An asparagine stands out on the target helix at this site, a polar side chain among methionines, isoleucines, valines and a cysteine. The target is a DUF3486 family protein from Vibrionaceae, possibly a single domain of it, and the binder is a helical minibinder of 88 residues.

Target sequence: MSEKLKGKELDTRIEHELLDMLNEGYERSPITQANLYRRLKGKRLISSKATLTSRKDLIETFAKEQIDSLGGTFGESVKSSRSMSRKELETANANLNDQVRESRRMVQQNTTCILSMIKVIRAQTTVKNIERCLSPYLIRELHELKMADKSNDDE

Starting binder: SDFLEKMEEPMDALFDNNRAAYAKNPSMADNMLEIARVVYKLIKALKEEAESEEEKEVAEELMKRFKEQMKELPPEVRERIEKLMKKQ

Here is the predicted structure of the unmutated complex.
């Protein structure tokens, strides 16, 4: 298939994807071999995990930069785990990434349910100041969910 | 009763979905804390800002249903949520 890229062209596309993941941040898009594989396979740029195994050093460089930008207790925990073996670290990061992704999916599902409740309250009652009862984080998530239906907007 | 049903359905779905996620991954306890906090605040706002007796009665029934959902949470998660509710 002509979509099966190789050499420097493939490296350029991999670097572009890694830059996208770096910009999205560790919380949303942790840079791991497993996550990069899923993204590249989803875009039909690769079909085998072995393609990324030969590029481990590149992936790890971007992963380190993404992790180094973390702060707080979560960031310190992730940074201390890098003293582990490479295989142990890759497995731990992949498992952590899956847990973070599922947590984000649940937050989005939760936001949808909460928006349904808010719509009912606004449609059928006189209560108007509901948003001040919500955390700033949840208000941002509600706005992101609402914007995903019509346009892109990162708040 | 139509209002109550339309509020209870998504509220029940919230707790059902997050209990299932917690059973698969206990690190998801923070998600249950956040949904419980938001739902509690919404019901409180409804109760405090309701203008009609009907609206107040529905808010009290929703609070009763919320407390029923709380009883089905894992004990350690329920205790954390109850502490948060006392702060509110």
């Amino acid at each position: 298939m002509s979509e099966k890229l190789k050499g420097k062209e493939l490296d350029t596309r991999i670097e572009h994807e890694l830059l996208d993941m770096l910009n999205e941040g560790y919380e949303r898009s942790p840079i791991t071999q497993a996550n990069l594989y899923r993204r590249l396979k989803g875009k039909r740029l690769i079909s085998s995990k072995a393609t990324l195994t030969s590029r481990k050093d590149l992936i790890e460089t971007f992963a380190k930069e993404q992790i180094d930008s973390l702060g707080g207790t979560f960031g310190e925990s992730v940074k201390s785990s890098r003293s582990m073996s490479r295989k142990e670290l890759e497995t731990a990061n992949a498992n952590l990434n899956d847990q973070v992704r599922e947590s984000r999916r649940m937050v989005q599902q939760n936001t949808t349910c909460i928006l349904s409740m808010i719509k009912v309250i606004r449609a059928q009652t006189t209560v108007k100041n509901i948003e001040r009862c919500l955390s700033p984080y949840l208000i941002r998530e509600l706005h992101e969910l609402k914007m995903a239906d019509k346009s892109n907007d990162d708040e | 009763s139509d209002f109550l049903e339309k509020m209870e359905e998504p509220m029940d779905a919230l707790f059902d979905n997050n209990r299932a996620a917690y059973a698969k991954n206990p690190s998801m306890a923070d998600n249950m804390l956040e949904i419980a906090r938001v739902v509690y605040k919404l019901i409180k706002a409804l109760k405090e800002e309701a203008e009609s007796e009907e609206e107040k009665e529905v808010a009290e029934e929703l609070m009763k249903r919320f407390k029923e959902q709380m009883k089905e949470l894992p004990p350690e998660v329920r205790e954390r949520i109850e502490k948060l509710m006392k702060k509110q």

The asparagine is target N110. Binder helices 1 and 2 lie along its helix, and helix 2 also reaches the target loop from T125 to S135. Substitutions are always in the binder, and residues numbered above 88 always belong to the target. All structures and binding effects here are computed, not measured.

## Mutant 1: N17S

Binder N17, in helix 1, rests against target M106. After N17S, the predicted interface is plausibly as stable as before. Serine only grazes target M106, Q109 and N110, and binder L14 loses touch with I114, so the original contacts probably contribute little in this setting. The starting design remains the running best.

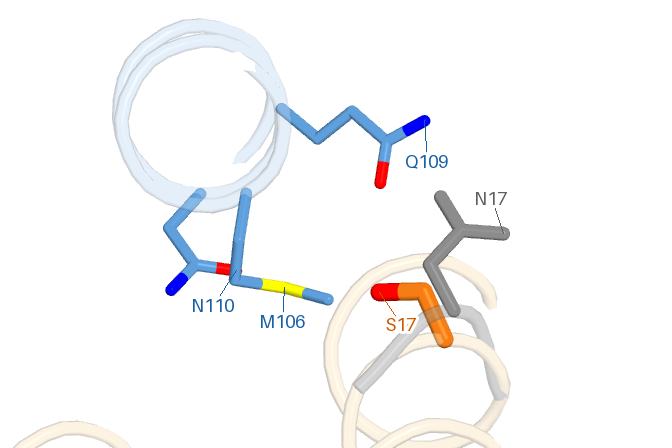
N17S, with the old side chain in gray, the new one in orange, and target M106, Q109 and N110 in blue. The close-ups each come from a single predicted structure, whose polar contacts are dashed; the description keeps to bonds found in a majority of the models.

## Mutant 2: F3N+N31L+E49A

Binder F3 lies against target V120, Q124 and T125, N31 brushes S103, and E49 touches V127 and forms a salt bridge with R132. This variant's predicted binding underperforms the running best, and it is dropped.

It cannot be placed reliably on the target, so its new contacts are unknown. Losing the aromatic ring or the long side chain at the loop could be responsible, but the effects cannot be separated.

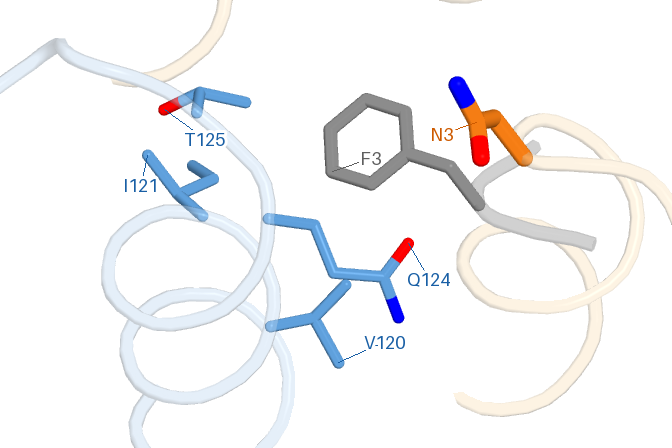
F3N, with the variant laid onto the earlier design's pose, near target V120, I121, Q124 and T125.

## Mutant 3: N18L+M28Y+V38I

Binder N18 hydrogen-bonds to target N110, M28 skims S103 and M106, and V38 meets I114 and L138. Against the running best, the mutant is predicted to be equivalent, and it is not kept.

L18 has no lasting contact and I38 keeps only L138, while Y28 spreads over target Q99, E102 and M106. Binder N17 now bonds to N110 and K24 pairs with E102, though L14 leaves C113. Gains and losses may cancel.

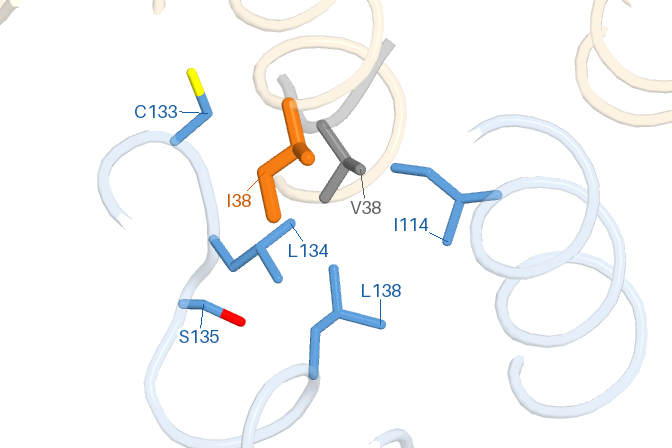
V38I with target I114, C133, L134, S135 and L138.

## Mutant 4: S27E

Binder S27, in helix 2, has no consistent partner on the target. In the prediction, S27E honestly looks like a wash. Glutamate finds no partner either, which probably explains why the added charge makes no difference. S27 stays.

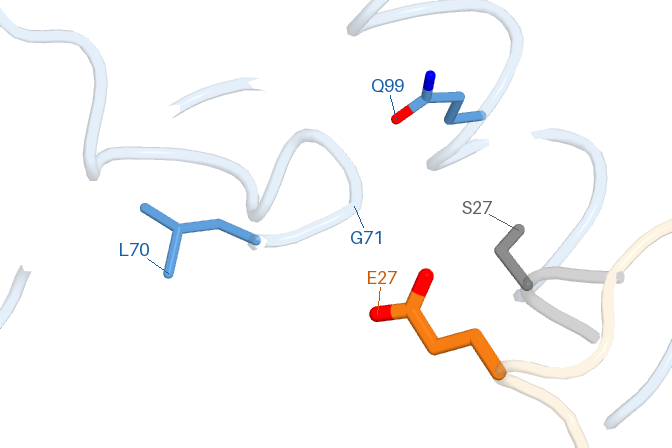
S27E with target L70, G71 and Q99.

## Mutant 5: I35Q

Binder I35, in helix 2, presses its hydrocarbon side chain against target N110. The computed change in binding for I35Q is an increase, and this mutant becomes the running best.

Glutamine keeps the contact and adds a hydrogen bond to N110, and binder N17 gains one to the same residue. An amide covered by an interface needs partners to replace water, so a polar neighbor likely suits N110 better than isoleucine does.

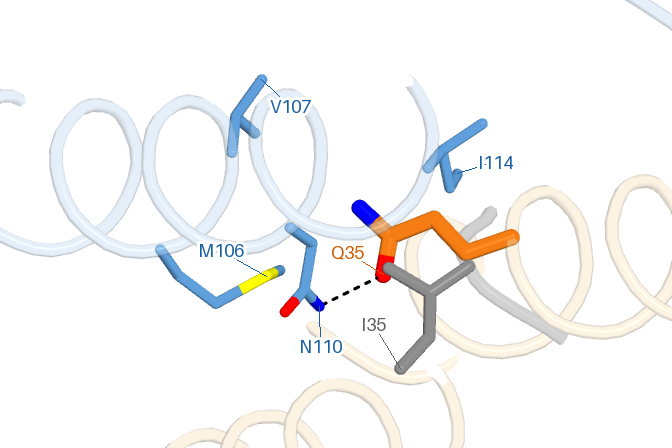
I35Q with target M106, V107, N110 and I114.

## Mutant 6: E55I

In the running best, binder E55 in helix 3 holds no persistent target contact. Predicted affinity with E55I is similar, so E55 stays. Isoleucine reaches target T125, but binder F3 loses I121 and E49 loses a hydrogen bond to the K128 backbone, perhaps offsetting the new contact.

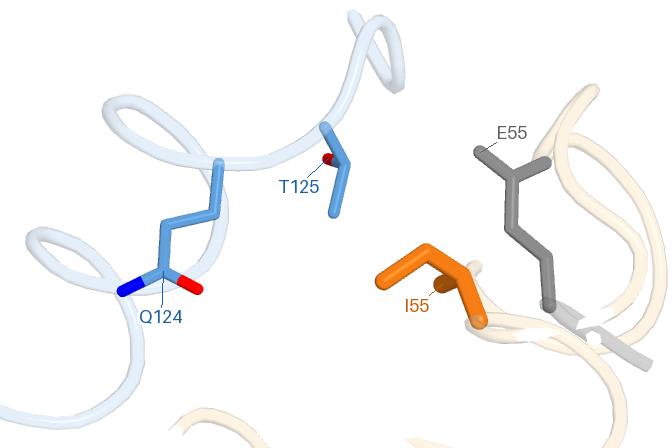
E55I, with the old binder laid onto the new pose, near target Q124 and T125.

## Mutant 7: L14E+Q35T+K41L

Binder L14 covers target N110, C113 and I114, Q35 bonds to N110, and K41 leans on C133. The modelled interface is plausibly as stable as before, and the running best stands.

E14 retains N110 and C113, L41 retains C133, and T35 touches N110 and I114 without the hydrogen bond. Binder E49 gains a bond to N129 and E55 meets T125, while F3 and L46 lose I121. Threonine may be an acceptable polar neighbor for N110, or the loop contacts may compensate.

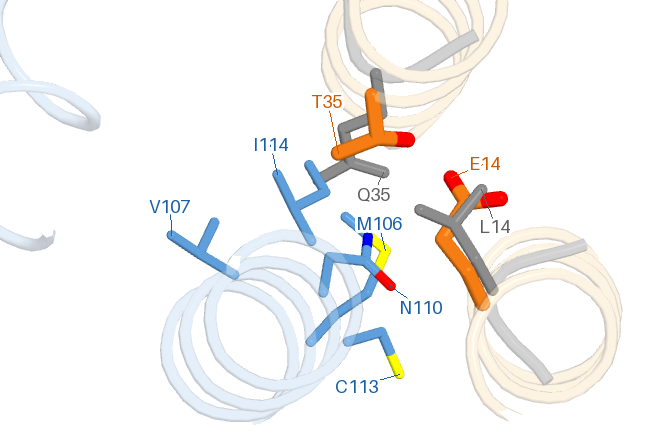
L14E and Q35T with target M106, V107, N110, C113 and I114.

## Mutant 8: N17T+L42M+E49S

Binder N17 bonds to target N110, L42 sits among I118, I121 and C133, and E49 touches V127 and bonds to the K128 backbone. The variant's expected binding parallels the running best, and it is set aside.

T17 rests on M106 and N110, and S49 hardly reaches V127. M42 contacts target M117, I121, I130 and C133, so this flexible hydrophobic side chain may make up for the lost hydrogen bonds.

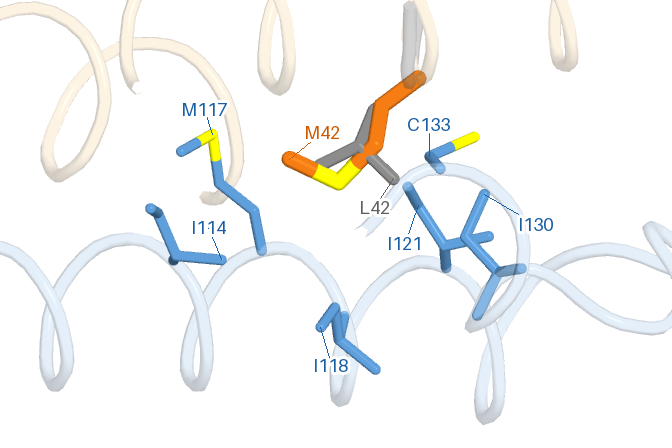
L42M with target I114, M117, I118, I121, I130 and C133.

## Mutant 9: M28N+A45L+E49Q

Along binder helix 2, M28 touches target S103, A45 scarcely reaches V127 and C133, and E49 holds V127 and the K128 backbone. Compared with the running best, predicted binding is stronger, and all three substitutions are carried forward.

L45 fits against target V127, I130 and C133. Q49 keeps the glutamate's contacts and also lies along K128, and N28 moves to M106. Leucine filling a hydrophobic space that alanine leaves open is a likely explanation, although no substitution is tested alone.

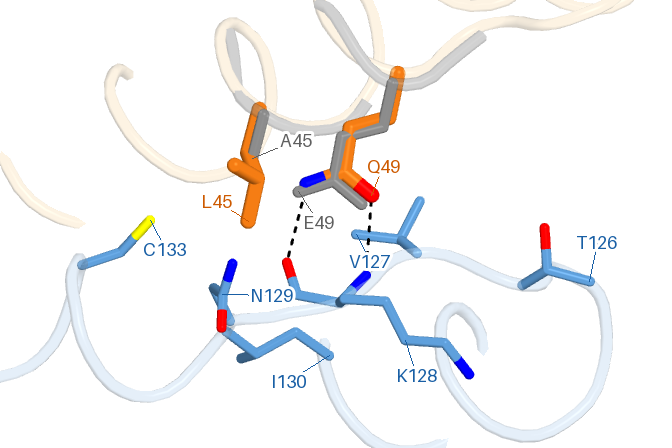
E49Q and A45L with target T126, V127, K128, N129, I130 and C133.

## Mutant 10: F3A+M7W+Q35L

Binder F3 spans target V120, I121, Q124 and T125, M7 meets M117, V120 and I121, and Q35 bonds to N110 and touches I114. As modelled, this mutant looks like a large step backward and is discarded.

A3 only brushes V120 and Q124, and W7 adds bulk without new partners. L35 makes scant contact with N110, binder N17 loses its bond there, and L46 loses I121. The design probably suffers from weakening both the hydrophobic patch and the polar contacts at once.

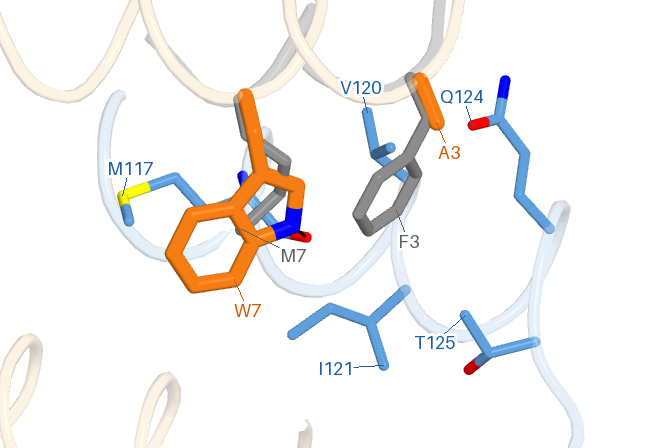
M7W and F3A with target M117, V120, I121, Q124 and T125.

## Mutant 11: E55I

E55I is tried again in the updated running best, where binder E55 still lacks a regular target partner. The computed binding is essentially unchanged, and the substitution is not adopted. Isoleucine again meets T125 and binder E51 bonds to T126, but F3 and L46 lose I121. Contact at the loop seems to be traded for contact on the helix.

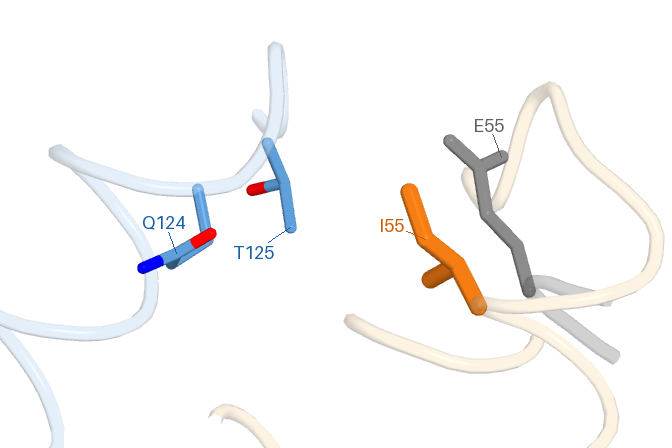
E55I with target Q124 and T125.

## Mutant 12: A13K+L46I+P75D

Binder A13 just grazes target C113, L46 touches I121, and P75 in helix 4 makes no stable target contact. Predicted affinity is higher, and this mutant becomes the running best.

K13 lies against C113, I46 keeps I121, and D75 remains without a target partner. The binder's L14 backbone now bonds to N110, N28 bonds to S103 and N31 meets V107, while F3 loses I121. The binder may sit more snugly around N110, but the contacts do not show which substitution causes this.

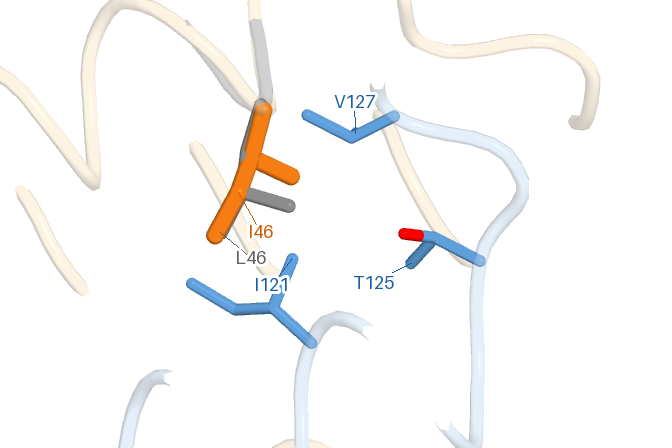
L46I with target I121, T125 and V127.

## Mutant 13: D2S

Binder D2, at the start of helix 1, hydrogen-bonds to target Q124. After D2S, the computed interface is plausibly just as stable. Serine gives up the bond and forms no replacement, suggesting that a bond at the rim, where water competes, is worth little. D2 is retained.

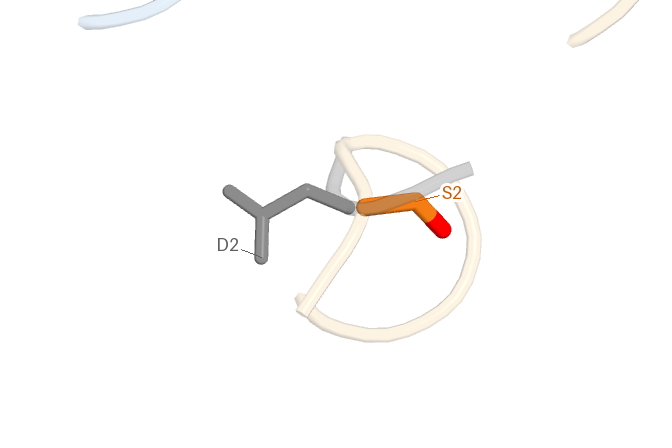
D2S, with the old binder laid onto the new pose and no target residue close enough to be drawn.

## Mutant 14: K41V

Binder K41 rests on target C133. The K41V variant's predicted binding matches the running best, so lysine stays.

Valine keeps the contact and binder R37 bonds to the C133 backbone, but K24 loses its salt bridge with E102, L42 leaves C133 and L45 leaves V127. Lysine, leucine and valine all reach C133, so a short stretch of hydrocarbon is probably enough here.

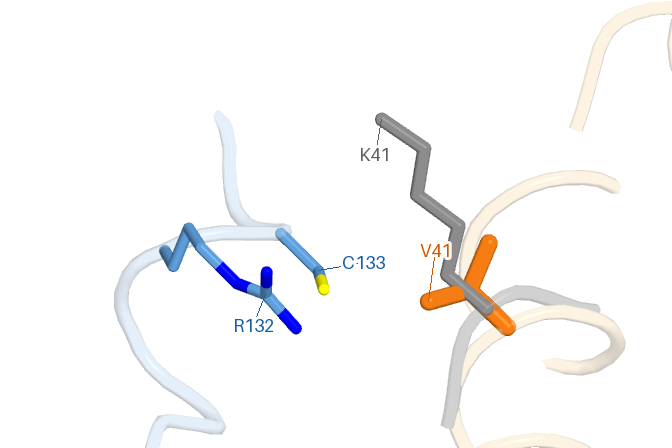
K41V with target R132 and C133.

## Mutant 15: N17V+Q35Y+V38W

Binder N17 and Q35 both bond to target N110, Q35 also touches I114, and V38 sits against I114 and L138. Versus the running best, predicted binding is far weaker, and the mutant is rejected.

V17 shifts to Q109, Y35 touches N110 without bonding, and W38 lies across C133, L134, S135 and L138. Binder L14 loses its hold on N110, and N28 its bond to S103. The large rings plausibly wedge the helices away from the target, depriving N110 of polar partners.

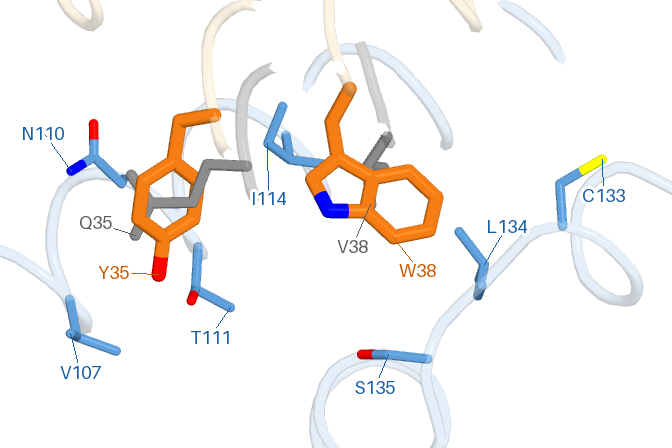
V38W and Q35Y with target V107, N110, T111, I114, C133, L134 and S135.

## Mutant 16: N31V

Binder N31 touches target V107. The N31V prediction looks like a wash, and N31 stays. Valine contacts M106 instead, and binder Q35 slips off I114. The position appears to tolerate exchanging one modest contact for another.

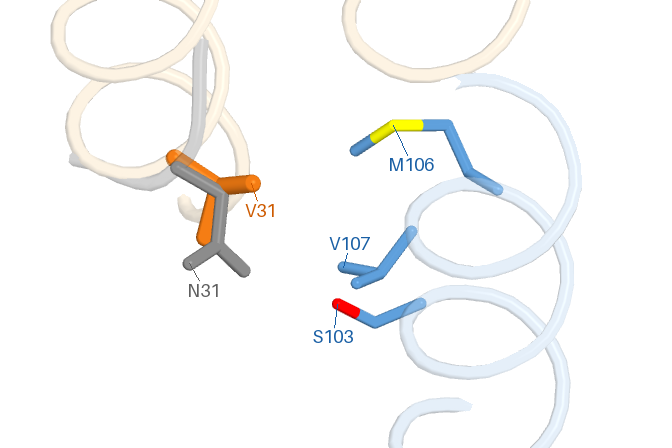
N31V with target S103, M106 and V107.

## Mutant 17: P10I+M11Y+L45N

Binder P10 nestles against target C113, S116 and M117, M11 touches M117, and L45 covers V127, I130 and C133. The computed change in binding is a large decrease, and nothing is carried forward.

I10 and Y11 keep the same partners. N45 bonds to the K128 backbone and touches C133 but abandons V127 and I130. Binder L14 loses I114 and its backbone bond to N110, and L42 loses I121. Uncovering the loop's hydrophobic residues may be costly, and extra bulk on helix 1 may also disturb the fit.

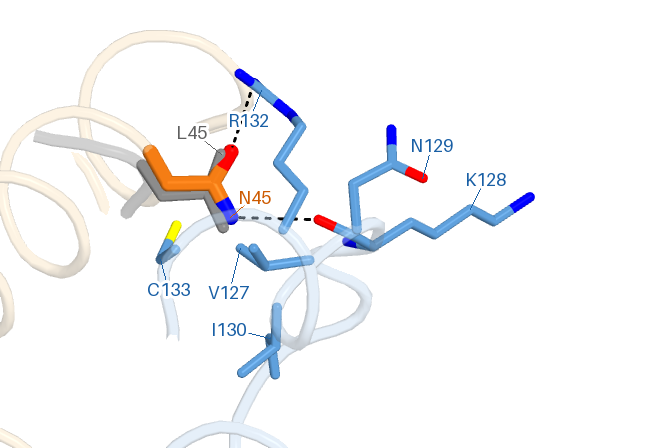
L45N with target V127, K128, N129, I130, R132 and C133.

## Mutant 18: F3R+M11L+L14F

Binder F3 contacts target V120, Q124 and T125, M11 meets M117, and L14 covers N110, C113 and I114 while its backbone bonds to N110. Expected affinity is lower, and the running best is unchanged.

R3 only skims V120 and Q124, L11 keeps M117, and F14 loses I114 and the backbone bond. Binder V39 gains I114, but N17 loses its bond to N110 and N28 leaves S103 and M106. Arginine is likely a poor replacement for the ring, and F14 may crowd the area around N110.

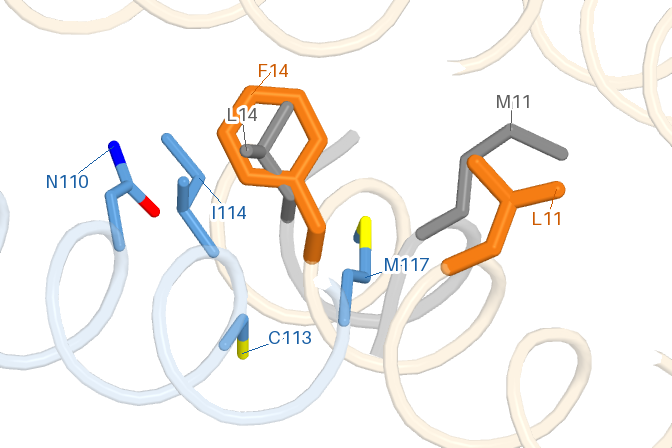
L14F and M11L with target N110, C113, I114 and M117.

## The resulting design

The best design overall is mutant 12, which carries A13K+M28N+I35Q+A45L+L46I+E49Q+P75D and is predicted to bind far better than the start.

Final binder: SDFLEKMEEPMDKLFDNNRAAYAKNPSNADNMLEQARVVYKLIKLIKEQAESEEEKEVAEELMKRFKEQMKELPDEVRERIEKLMKKQ

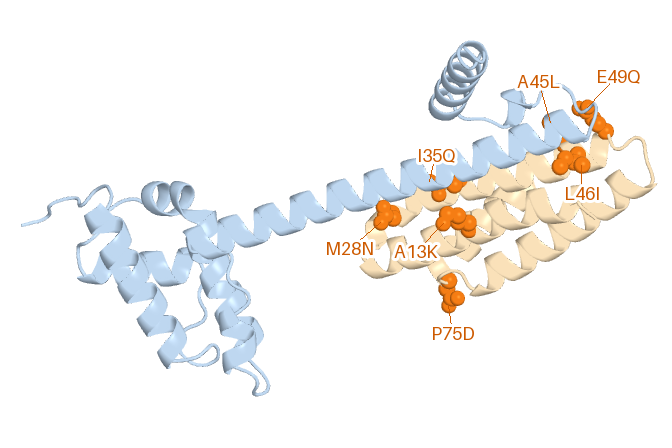
The whole final complex, with the target in pale blue, the binder in pale orange and side chains that differ from the start as orange spheres.

## What this target wants

The predictions favor polar partners around target N110, supplied by binder N17, N18, Q35 and the L14 backbone. Glutamine at 35 is the only gain isolated by a single substitution, although threonine is tolerated in combination.

They also favor hydrophobic cover further along the site. Binder F3, M7, P10 and M11 line the target helix around M117 and V120, while V38, V39, L42 and I46 supply moderate-sized aliphatic side chains from helix 2. At the target loop, the favored combination is leucine at 45 against V127, I130 and C133, with glutamine at 49 reaching the K128 backbone. Binder positions 2, 27, 31, 41 and 55 accept the single substitutions tried.

The predictions argue against removing the ring at binder position 3, placing leucine or tyrosine at 35, making 45 polar, or adding large aromatics at 7, 11, 14 or 38. Each of these warnings comes from mutants with several substitutions, so the individual costs remain uncertain.